The target is an ArsR family transcriptional regulator from Methanomicrobiales.

Target sequence: MTHSDDQSGYHRSEWRKISQDLTGREIVYFISGSPDGVRETKIKSFMHDVFRFSFSGSIEPHLEKIEKDGLISKETTRSGARIWHANHDKVIEMVTNELDEMKYREKELRELHAFLINTYGD

Starting nanobody, numbered sequentially along its chain: QVQLQESGGGLVQAGGSLRLSCAASGTISGFANMGWYRQAPGKEREFVATINWAGSTRYADSVKGRFTISRDNAKNTVYLQMNSLKPEDTAVYYCAVSRRFFGPAEYWGQGTQVTVSS

Computed backbone of the complex, before any changes:
């Protein structure tokens, strides 16, 4: 749990934080599911209309935090609009790691469940 | 909390067209993902098409090029334009919506019958 950075600067804890943060995860999913990219205004309206969430300031610092993790990148159009794109390789890696962790956690819980039933079940 | 009302089903001859609509009402004002599924008699329900909040679409291979999904976020409504209909398209069509971009749908409509005669 707390040993994510033991291996040569690998940021396992950052991947886990993003994947466990419902708001950040849904933003990455939105952008990843949109091959042409997503305008910032669409991300804002999504958060407001679907999750009833409004940023007290600009959304850009939140998106830049995700960009720093390598999952998304921004493009500025000729009109000055910002469009966010997924880094597909990094998102695939993140999802693959999440699937592996879920499989491991399922095995862990099944072993605990079997122990509890065997030990305390009547 | 959410009610989905499908409309636009009916009987049509092969080669014809139908347009399905599904309006969402209730306490939720928007959905990340909206889609259509169908179930023929004696068969499992199958994916037809989805569209996300940005307008990105996915289709089942069996309907690509013939069906077009669209949405109107202001009306909280999703549409399915079905062209070049075949008898194999005969099914009950269900709309489904989710506040999540991926994963199982949260809310389902009651379905509308589409019957394609040869």
């Amino acid at each position: 749990m707390t040993h994510s950075d033991d291996q040569s600067g690998y940021h396992r804890s950052e991947w886990r934080k993003i994947s466990q943060d419902l708001t950040g995860r849904e933003i990455v999913y939105f952008i990843s599911g949109s091959p042409d990219g997503v305008r910032e205004t669409k991300i804002k309206s999504f958060m407001h209309d679907v999750f009833r969430f409004s940023f007290s300031g600009s959304i850009e610092p939140h998106l830049e935090k995700i960009e720093k993790d390598g999952l998304i990148s921004k493009e500025t159009t000729r009109s000055g609009a910002r469009i966010w794109h997924a880094n597909h390789d990094k998102v695939i890696e993140m999802v693959t790691n999440e699937l592996d962790e879920m499989k491991y956690r399922e095995k862990e819980l099944r072993e605990l469940h079997a122990f509890l039933i065997n030990t305390y079940g009547d | 909390q959410v009610q989905l009302q499908e409309s636009g089903g009916g009987l049509v001859q092969a080669g014809g067209s139908l347009r399905l609509s599904c309006a969402a009402s209730g306490t939720i004002s928007g959905f990340a993902n909206m889609g259509w599924y169908r179930q023929a008699p004696g068969k499992e329900r199958e994916f037809v098409a989805t569209i996300n909040w940005a307008g990105s679409t996915r289709y089942a291979d069996s309907v690509k090029g013939r069906f077009t999904i669209s949405r109107d976020n202001a009306k909280n409504t999703v549409y399915l334009q079905m062209n070049s209909l075949k008898p194999e398209d005969t099914a009950v069509y269900y709309c489904a919506v989710s506040r999540r971009f991926f994963g199982p749908a949260e809310y389902w409509g009651q379905g509308t019958q589409v019957t394609v005669s040869s």

All structures and binding changes here are computed predictions, not experimental observations.

## Step 1: W53Y and A54G

In the binder's CDR2, W53 lies against target F30, S45, F46, D49 and V50 and hydrogen-bonds to S45, while A54 touches target F30. Does predicted binding rise after W53Y and A54G?

Yes, it rises, and this design becomes the parent, the base for further mutations. Y53 sits against target F30, K42, S45 and F46 and hydrogen-bonds to D49, while G54 makes little contact. Binder G30 gains a backbone hydrogen bond with target D49. Tyrosine may suit this partly polar patch, though neither mutation is tested alone.

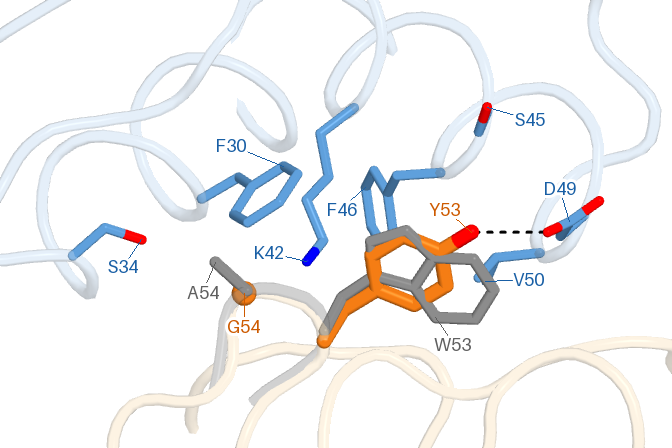
W53Y and A54G near target F30, F46 and D49, with old side chains gray, new ones orange and target residues blue. The close-ups each come from a single predicted structure, whose polar contacts are dashed; the text follows the consensus of the predictions, so the two can differ.

## Step 2: N52F and F101I

Binder N52 hydrogen-bonds to the backbone of target G33, and F101 in CDR3 contacts target Y29, F30 and F46. Are N52F and F101I harmful or helpful to the complex?

Harmful, the model predicts, so the parent stays. F52 only grazes target G33, I101 keeps just target F30, and binder F102 leaves target Y29. The lost hydrogen bond and reduced aromatic packing could both contribute.

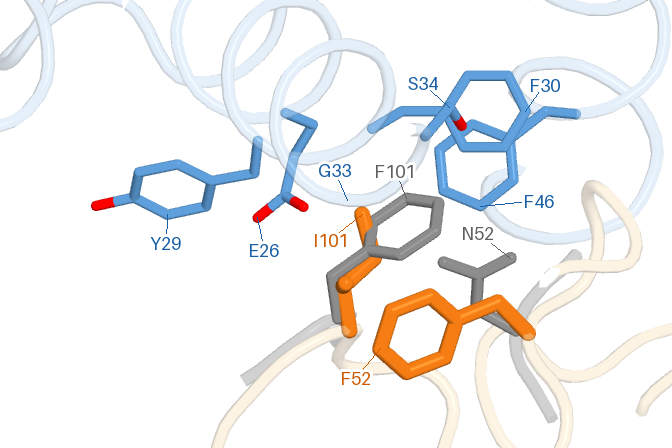
N52F and F101I near target Y29, F30, G33 and F46.

## Step 3: G30Y and G54F

Binder G30 in CDR1 bonds backbone to backbone with target D49, and G54 brushes target F30 and K42. Do G30Y and G54F reduce predicted affinity?

Yes, they reduce it greatly, and both are dropped. The model cannot place the binder reliably. One or both glycine sites may lack room for a ring.

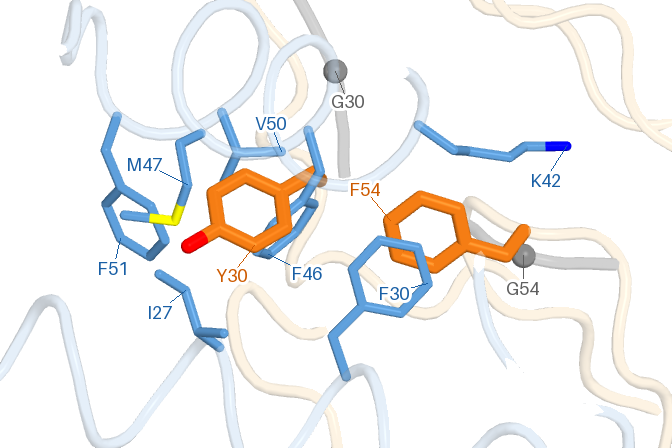
G30Y and G54F overlaid on the parent's pose, near target F30, K42, F46 and V50.

## Step 4: Y53S

Binder Y53 contacts target F30, K42, S45 and F46 and hydrogen-bonds to D49. What does Y53S do to complex formation?

Complex formation is predicted to be strongly disfavored, and Y53 stays. No dependable pose emerges. Serine keeps a hydroxyl but is probably too short to replace the ring's packing or reach target D49.

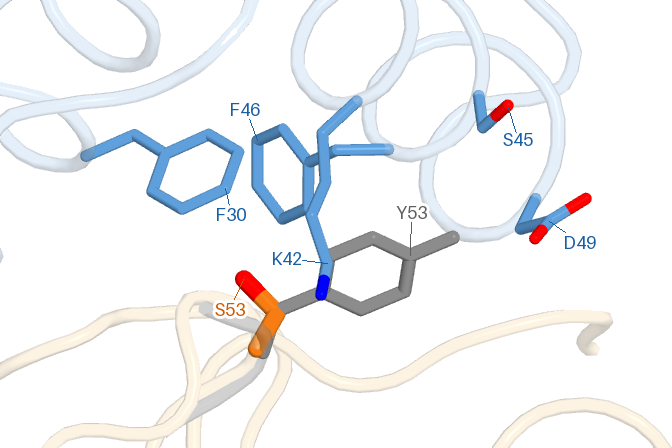
Y53S overlaid on the parent's pose, near target F30, F46 and D49.

## Step 5: R100K

Binder R100 in CDR3 forms a salt bridge with target E26. Does R100K reduce predicted affinity?

No, affinity seems steady in the model, and the parent is kept. K100 forms the same bridge, suggesting that either positive side chain can serve.

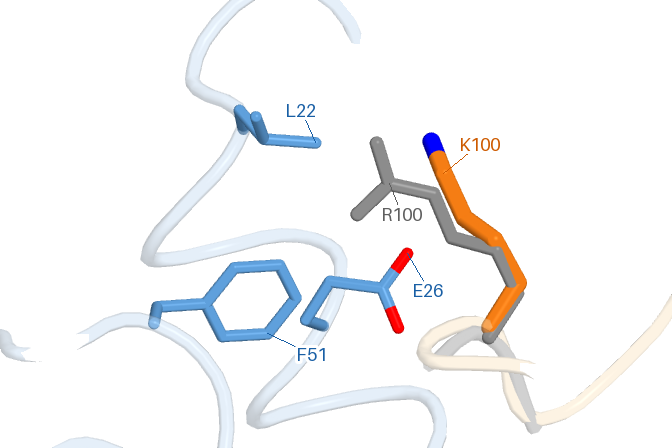
R100K near target L22, E26 and F51.

## Step 6: Y53D, R99D and F101D

Binder Y53 covers the patch around target F46 and D49, R99 touches target V50 and F51, and F101 meets target Y29, F30 and F46. Does predicted binding rise when all three become aspartate?

No, it falls sharply, and the parent stands. The binder's placement becomes uncertain. Short acidic side chains plausibly fit poorly on a hydrophobic surface flanked by target E26 and D49, but their separate effects are unknown.

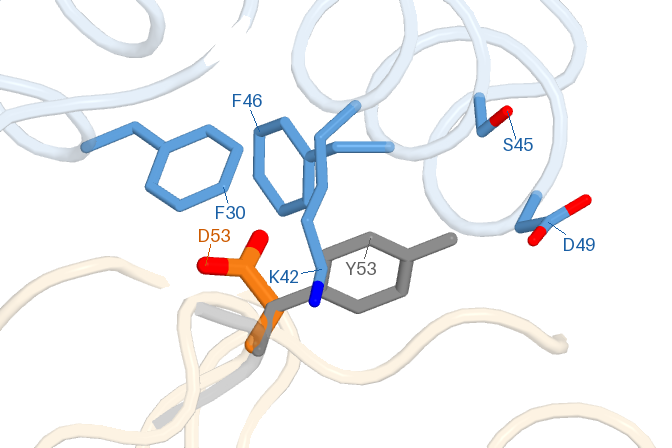
Y53D overlaid on the parent's pose, near target K42, F46 and D49.

## Step 7: Y53V

Binder Y53 rests on target F30, K42, S45 and F46, with a hydrogen bond to D49. Is Y53V harmful or helpful?

It is predicted to be very harmful and is discarded. The model finds no convincing pose. Valine is hydrophobic, but its short, branched side chain probably cannot span this patch.

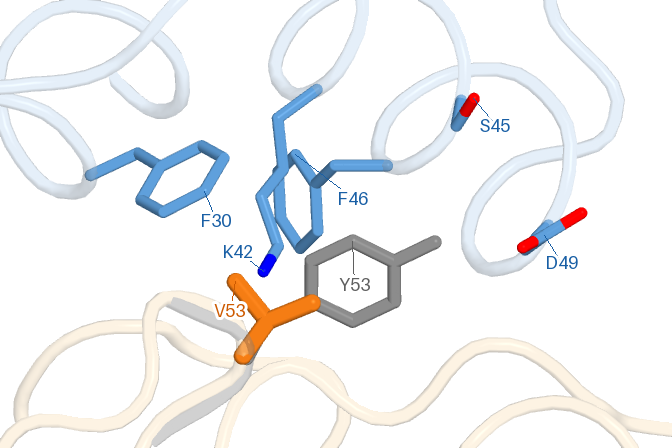
Y53V overlaid on the parent's pose, near target F30, S45 and F46.

## Step 8: T27L, S29W and A32K

In the binder's CDR1, the T27 backbone hydrogen-bonds to target R52, S29 touches target D49, and A32 touches target F46. Do T27L, S29W and A32K reduce predicted affinity?

Yes, they reduce it, and none is kept. L27 has no stable contact, W29 meets target V50, and K32 bridges to target E26 while touching F46 and F51. Binder R100 loses its own bridge to E26, and R99 loses its packing. The new contacts may largely displace existing ones.

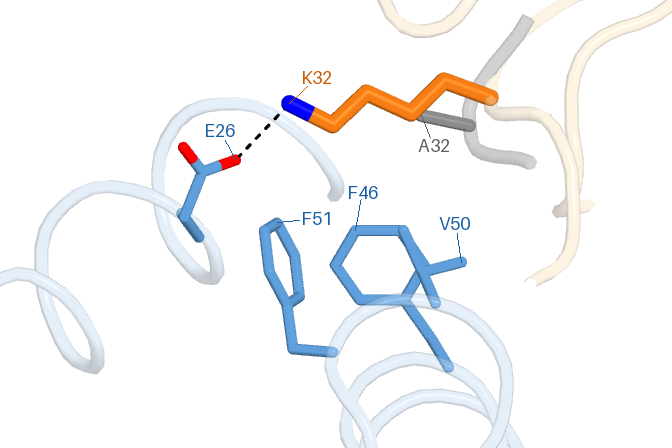
A32K near target E26, F46 and F51.

## Step 9: T27I, F101T and F102Y

Binder T27 bonds through its backbone to target R52, F101 contacts target Y29, F30 and F46, and F102 leans on target Y29. How do T27I, F101T and F102Y affect complex formation?

It is predicted to be favored, making this the new parent. I27 only skims target R52. T101 hydrogen-bonds to target E26 and touches Y29, while Y102 keeps target Y29 and bonds to the G33 backbone. Binder N52 gains contact with target F30 and a hydrogen bond to S34. A smaller residue at 101 may let the loops settle better, although this step isolates no mutation.

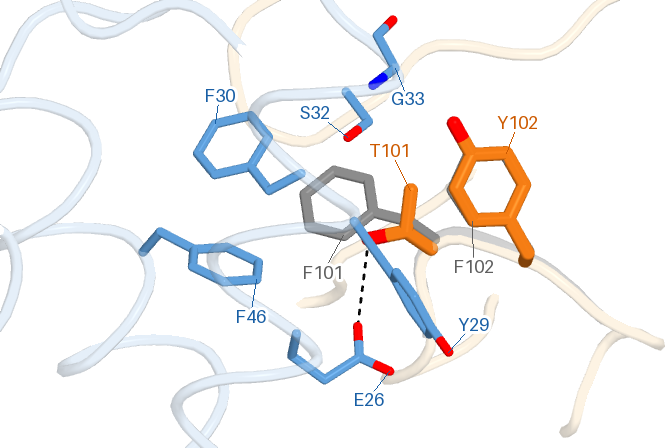
F101T and F102Y near target E26, Y29, F30 and G33.

## Step 10: R58K and R99F

Binder R58 in CDR2 has no lasting target contact, and R99 touches target V50. Do R58K and R99F reduce predicted affinity?

No, modelled affinity seems steady, and the parent remains. K58 also makes no stable contact, and F99 only brushes target E26, V50 and F51, apparently finding little to pack against.

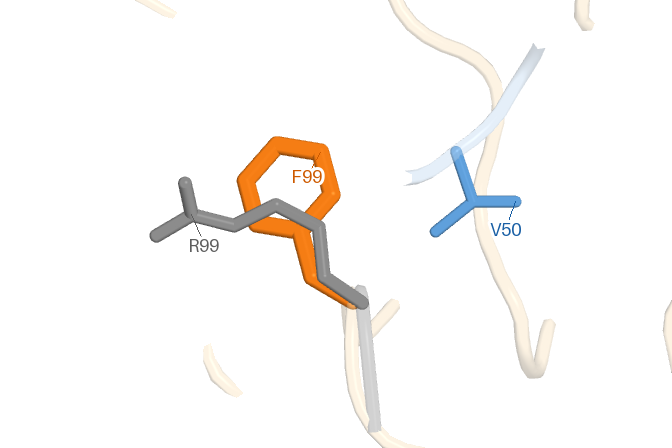
R99F near target V50.

## Step 11: G54N

Binder G54 lightly touches target F30 and K42. Does predicted binding rise after G54N?

No, it stays about flat, so glycine is retained. N54 contacts target F30, S34 and V38 and hydrogen-bonds to the G37 backbone. However, binder N52 loses target F30, and T101 loses its backbone bond to target E26. The gains and losses may cancel.

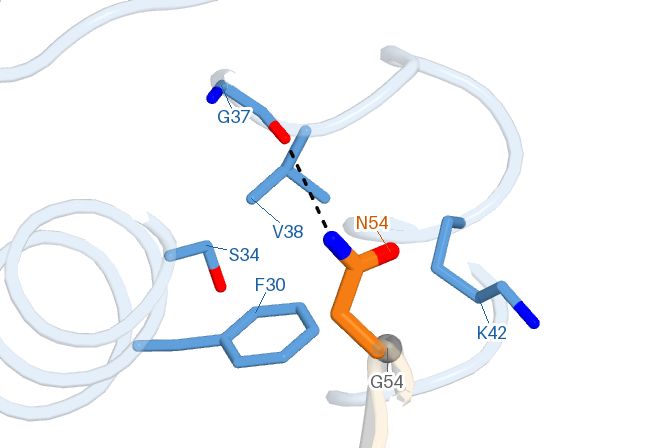
G54N near target F30, S34, G37 and V38.

## Step 12: F31Q

Binder F31 in CDR1 makes only glancing contact with target V50. Is F31Q harmful or helpful?

Very harmful, by prediction, and F31 stays. Q31 grazes V50 too, so direct contact does not explain the drop. Binder N52 loses its contacts with target F30 and S34, and Y53 loses a hydrogen bond to the target S45 backbone. F31 may therefore support the binding loops from within.

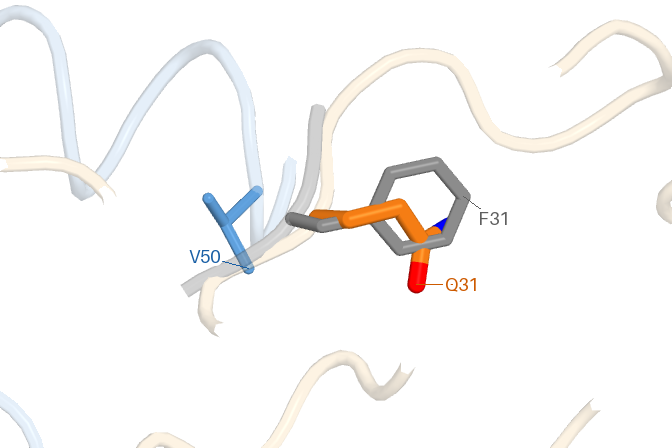
F31Q near target V50.

## Step 13: Y53W, R100L and T101F

Binder Y53 fills its patch and hydrogen-bonds to target S45 and D49. R100 bridges to target E26 near the like-charged R25, and T101 bonds to target E26 and touches Y29. Do Y53W, R100L and T101F reduce predicted affinity?

Yes, severely, and the parent is unchanged. No reliable pose remains. W53 and F101 both occur in the starting design, so suspicion falls on R100L or on the combination, which removes both side chains that bond to target E26.

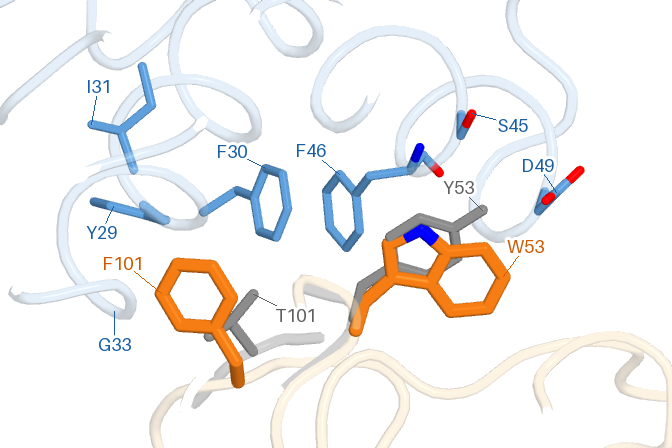
Y53W and T101F near target Y29, F30, F46 and D49.

## Step 14: Y102F

Binder Y102 lies against target Y29 and hydrogen-bonds to the G33 backbone. What does Y102F do to complex formation?

Complex formation is predicted to be favored, and this becomes the parent. F102 packs against target Y29 and G33, while binder T101 loses its hydrogen bonds to target E26. Those bonds appear dispensable, and the tyrosine hydroxyl may not repay the cost of leaving water. Since this reverses F102Y, the gain in step 9 likely comes from T27I, F101T or both.

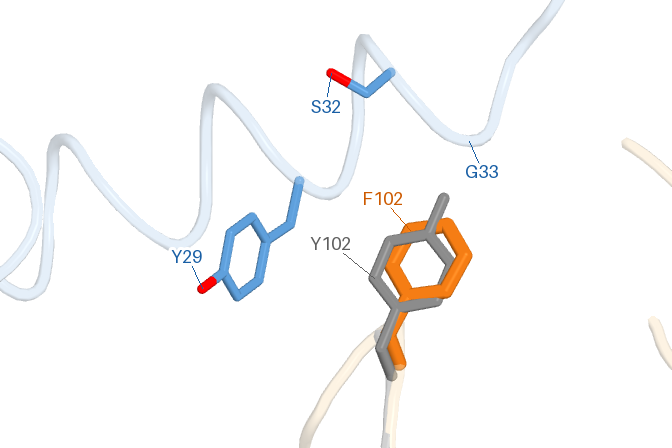
Y102F near target Y29, S32 and G33.

## Step 15: R99K and R100K

Binder R99 touches target V50, and R100 pairs with target E26 close to R25. Do R99K and R100K reduce predicted affinity?

No, computed affinity seems steady, and the arginines are kept. K99 still touches V50, and K100 contacts E26 without a salt bridge, suggesting that the bridge itself is not essential.

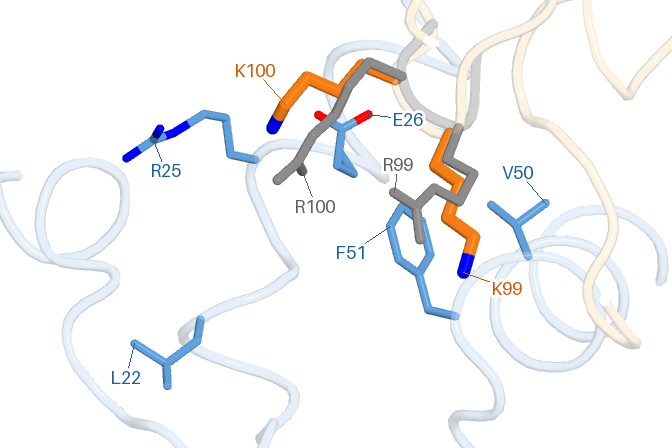
R99K and R100K near target R25, E26 and V50.

## Step 16: Y53I

Binder Y53 contacts target F30, K42, S45, F46, D49 and V50, hydrogen-bonding to D49 and the S45 backbone. Does predicted binding rise after Y53I?

No, it falls steeply, and the parent stays. I53 reaches only target F30 and F46 and makes neither hydrogen bond. Hydrophobic contact alone seems a poor substitute for tyrosine's reach and polar tip.

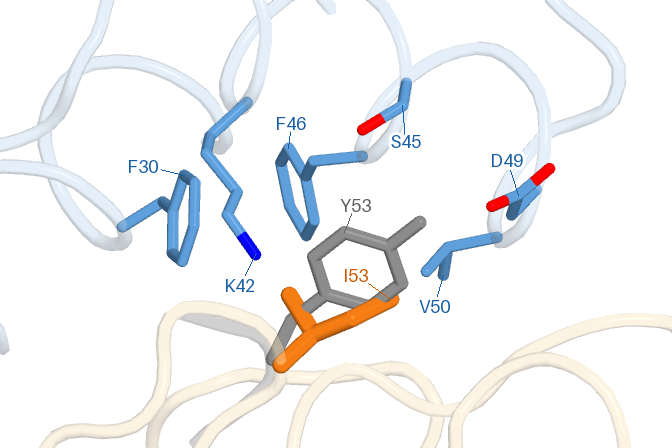
Y53I near target F30, S45, F46 and D49.

## Step 17: S29L and Y53M

Binder S29 skims target D49, V50 and R52, while Y53 holds its packing and its bonds to target S45 and D49. Are S29L and Y53M harmful or helpful?

They are predicted to be very harmful and are not kept. The binder has no trustworthy placement. Methionine lacks both ring and hydroxyl, which fits the other losses at position 53, though S29L may contribute.

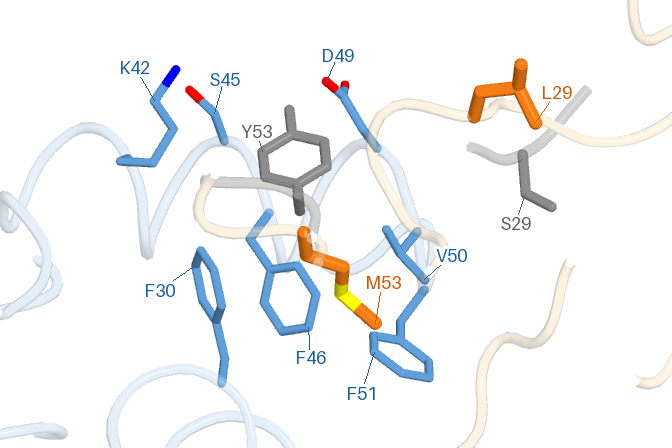
S29L and Y53M overlaid on the parent's pose, near target F30, F46, D49 and V50.

## The resulting design

The best design is the parent from step 14, carrying T27I, W53Y, A54G and F101T. It is predicted to bind far better than the starting nanobody, with moderate confidence in the modelled interface.

Final sequence: QVQLQESGGGLVQAGGSLRLSCAASGIISGFANMGWYRQAPGKEREFVATINYGGSTRYADSVKGRFTISRDNAKNTVYLQMNSLKPEDTAVYYCAVSRRTFGPAEYWGQGTQVTVSS

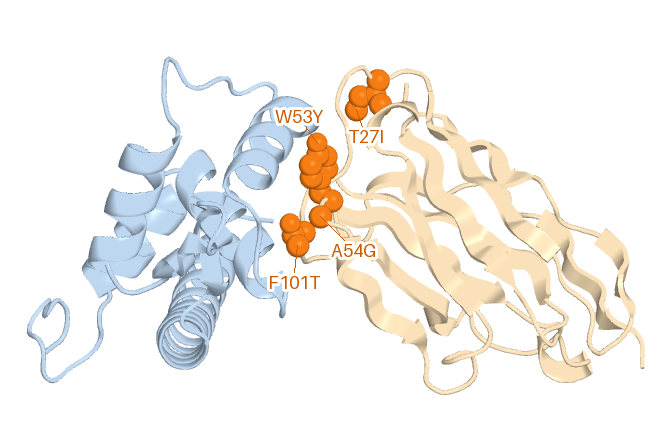
The final complex, with the target pale blue, the binder pale orange and side chains that differ from the start as orange spheres.

## What this target wants

Above all, the predictions favor tyrosine at binder position 53, packing against target F30 and F46 and hydrogen-bonding to S45 and D49. Around it, they favor keeping binder N52 for its bonds to target G33 and S34, G30 for its backbone bond to target D49, and F31 as a likely loop support. Position 54 accepts glycine or asparagine.

In CDR3, the predictions prefer phenylalanine to tyrosine at 102, against target Y29 and G33. They favor threonine at 101, though it is only tested alongside I27 in CDR1. Arginine or lysine serves at 100, facing target E26, while 99 tolerates arginine, lysine or phenylalanine.

The predictions argue against small or aliphatic residues at binder position 53 and glutamine at 31. From combined mutations, they also discourage rings at both 30 and 54, added bulk across CDR1, and aspartates across the contact surface. Extra contacts are not enough by themselves, since they can come at the expense of existing ones.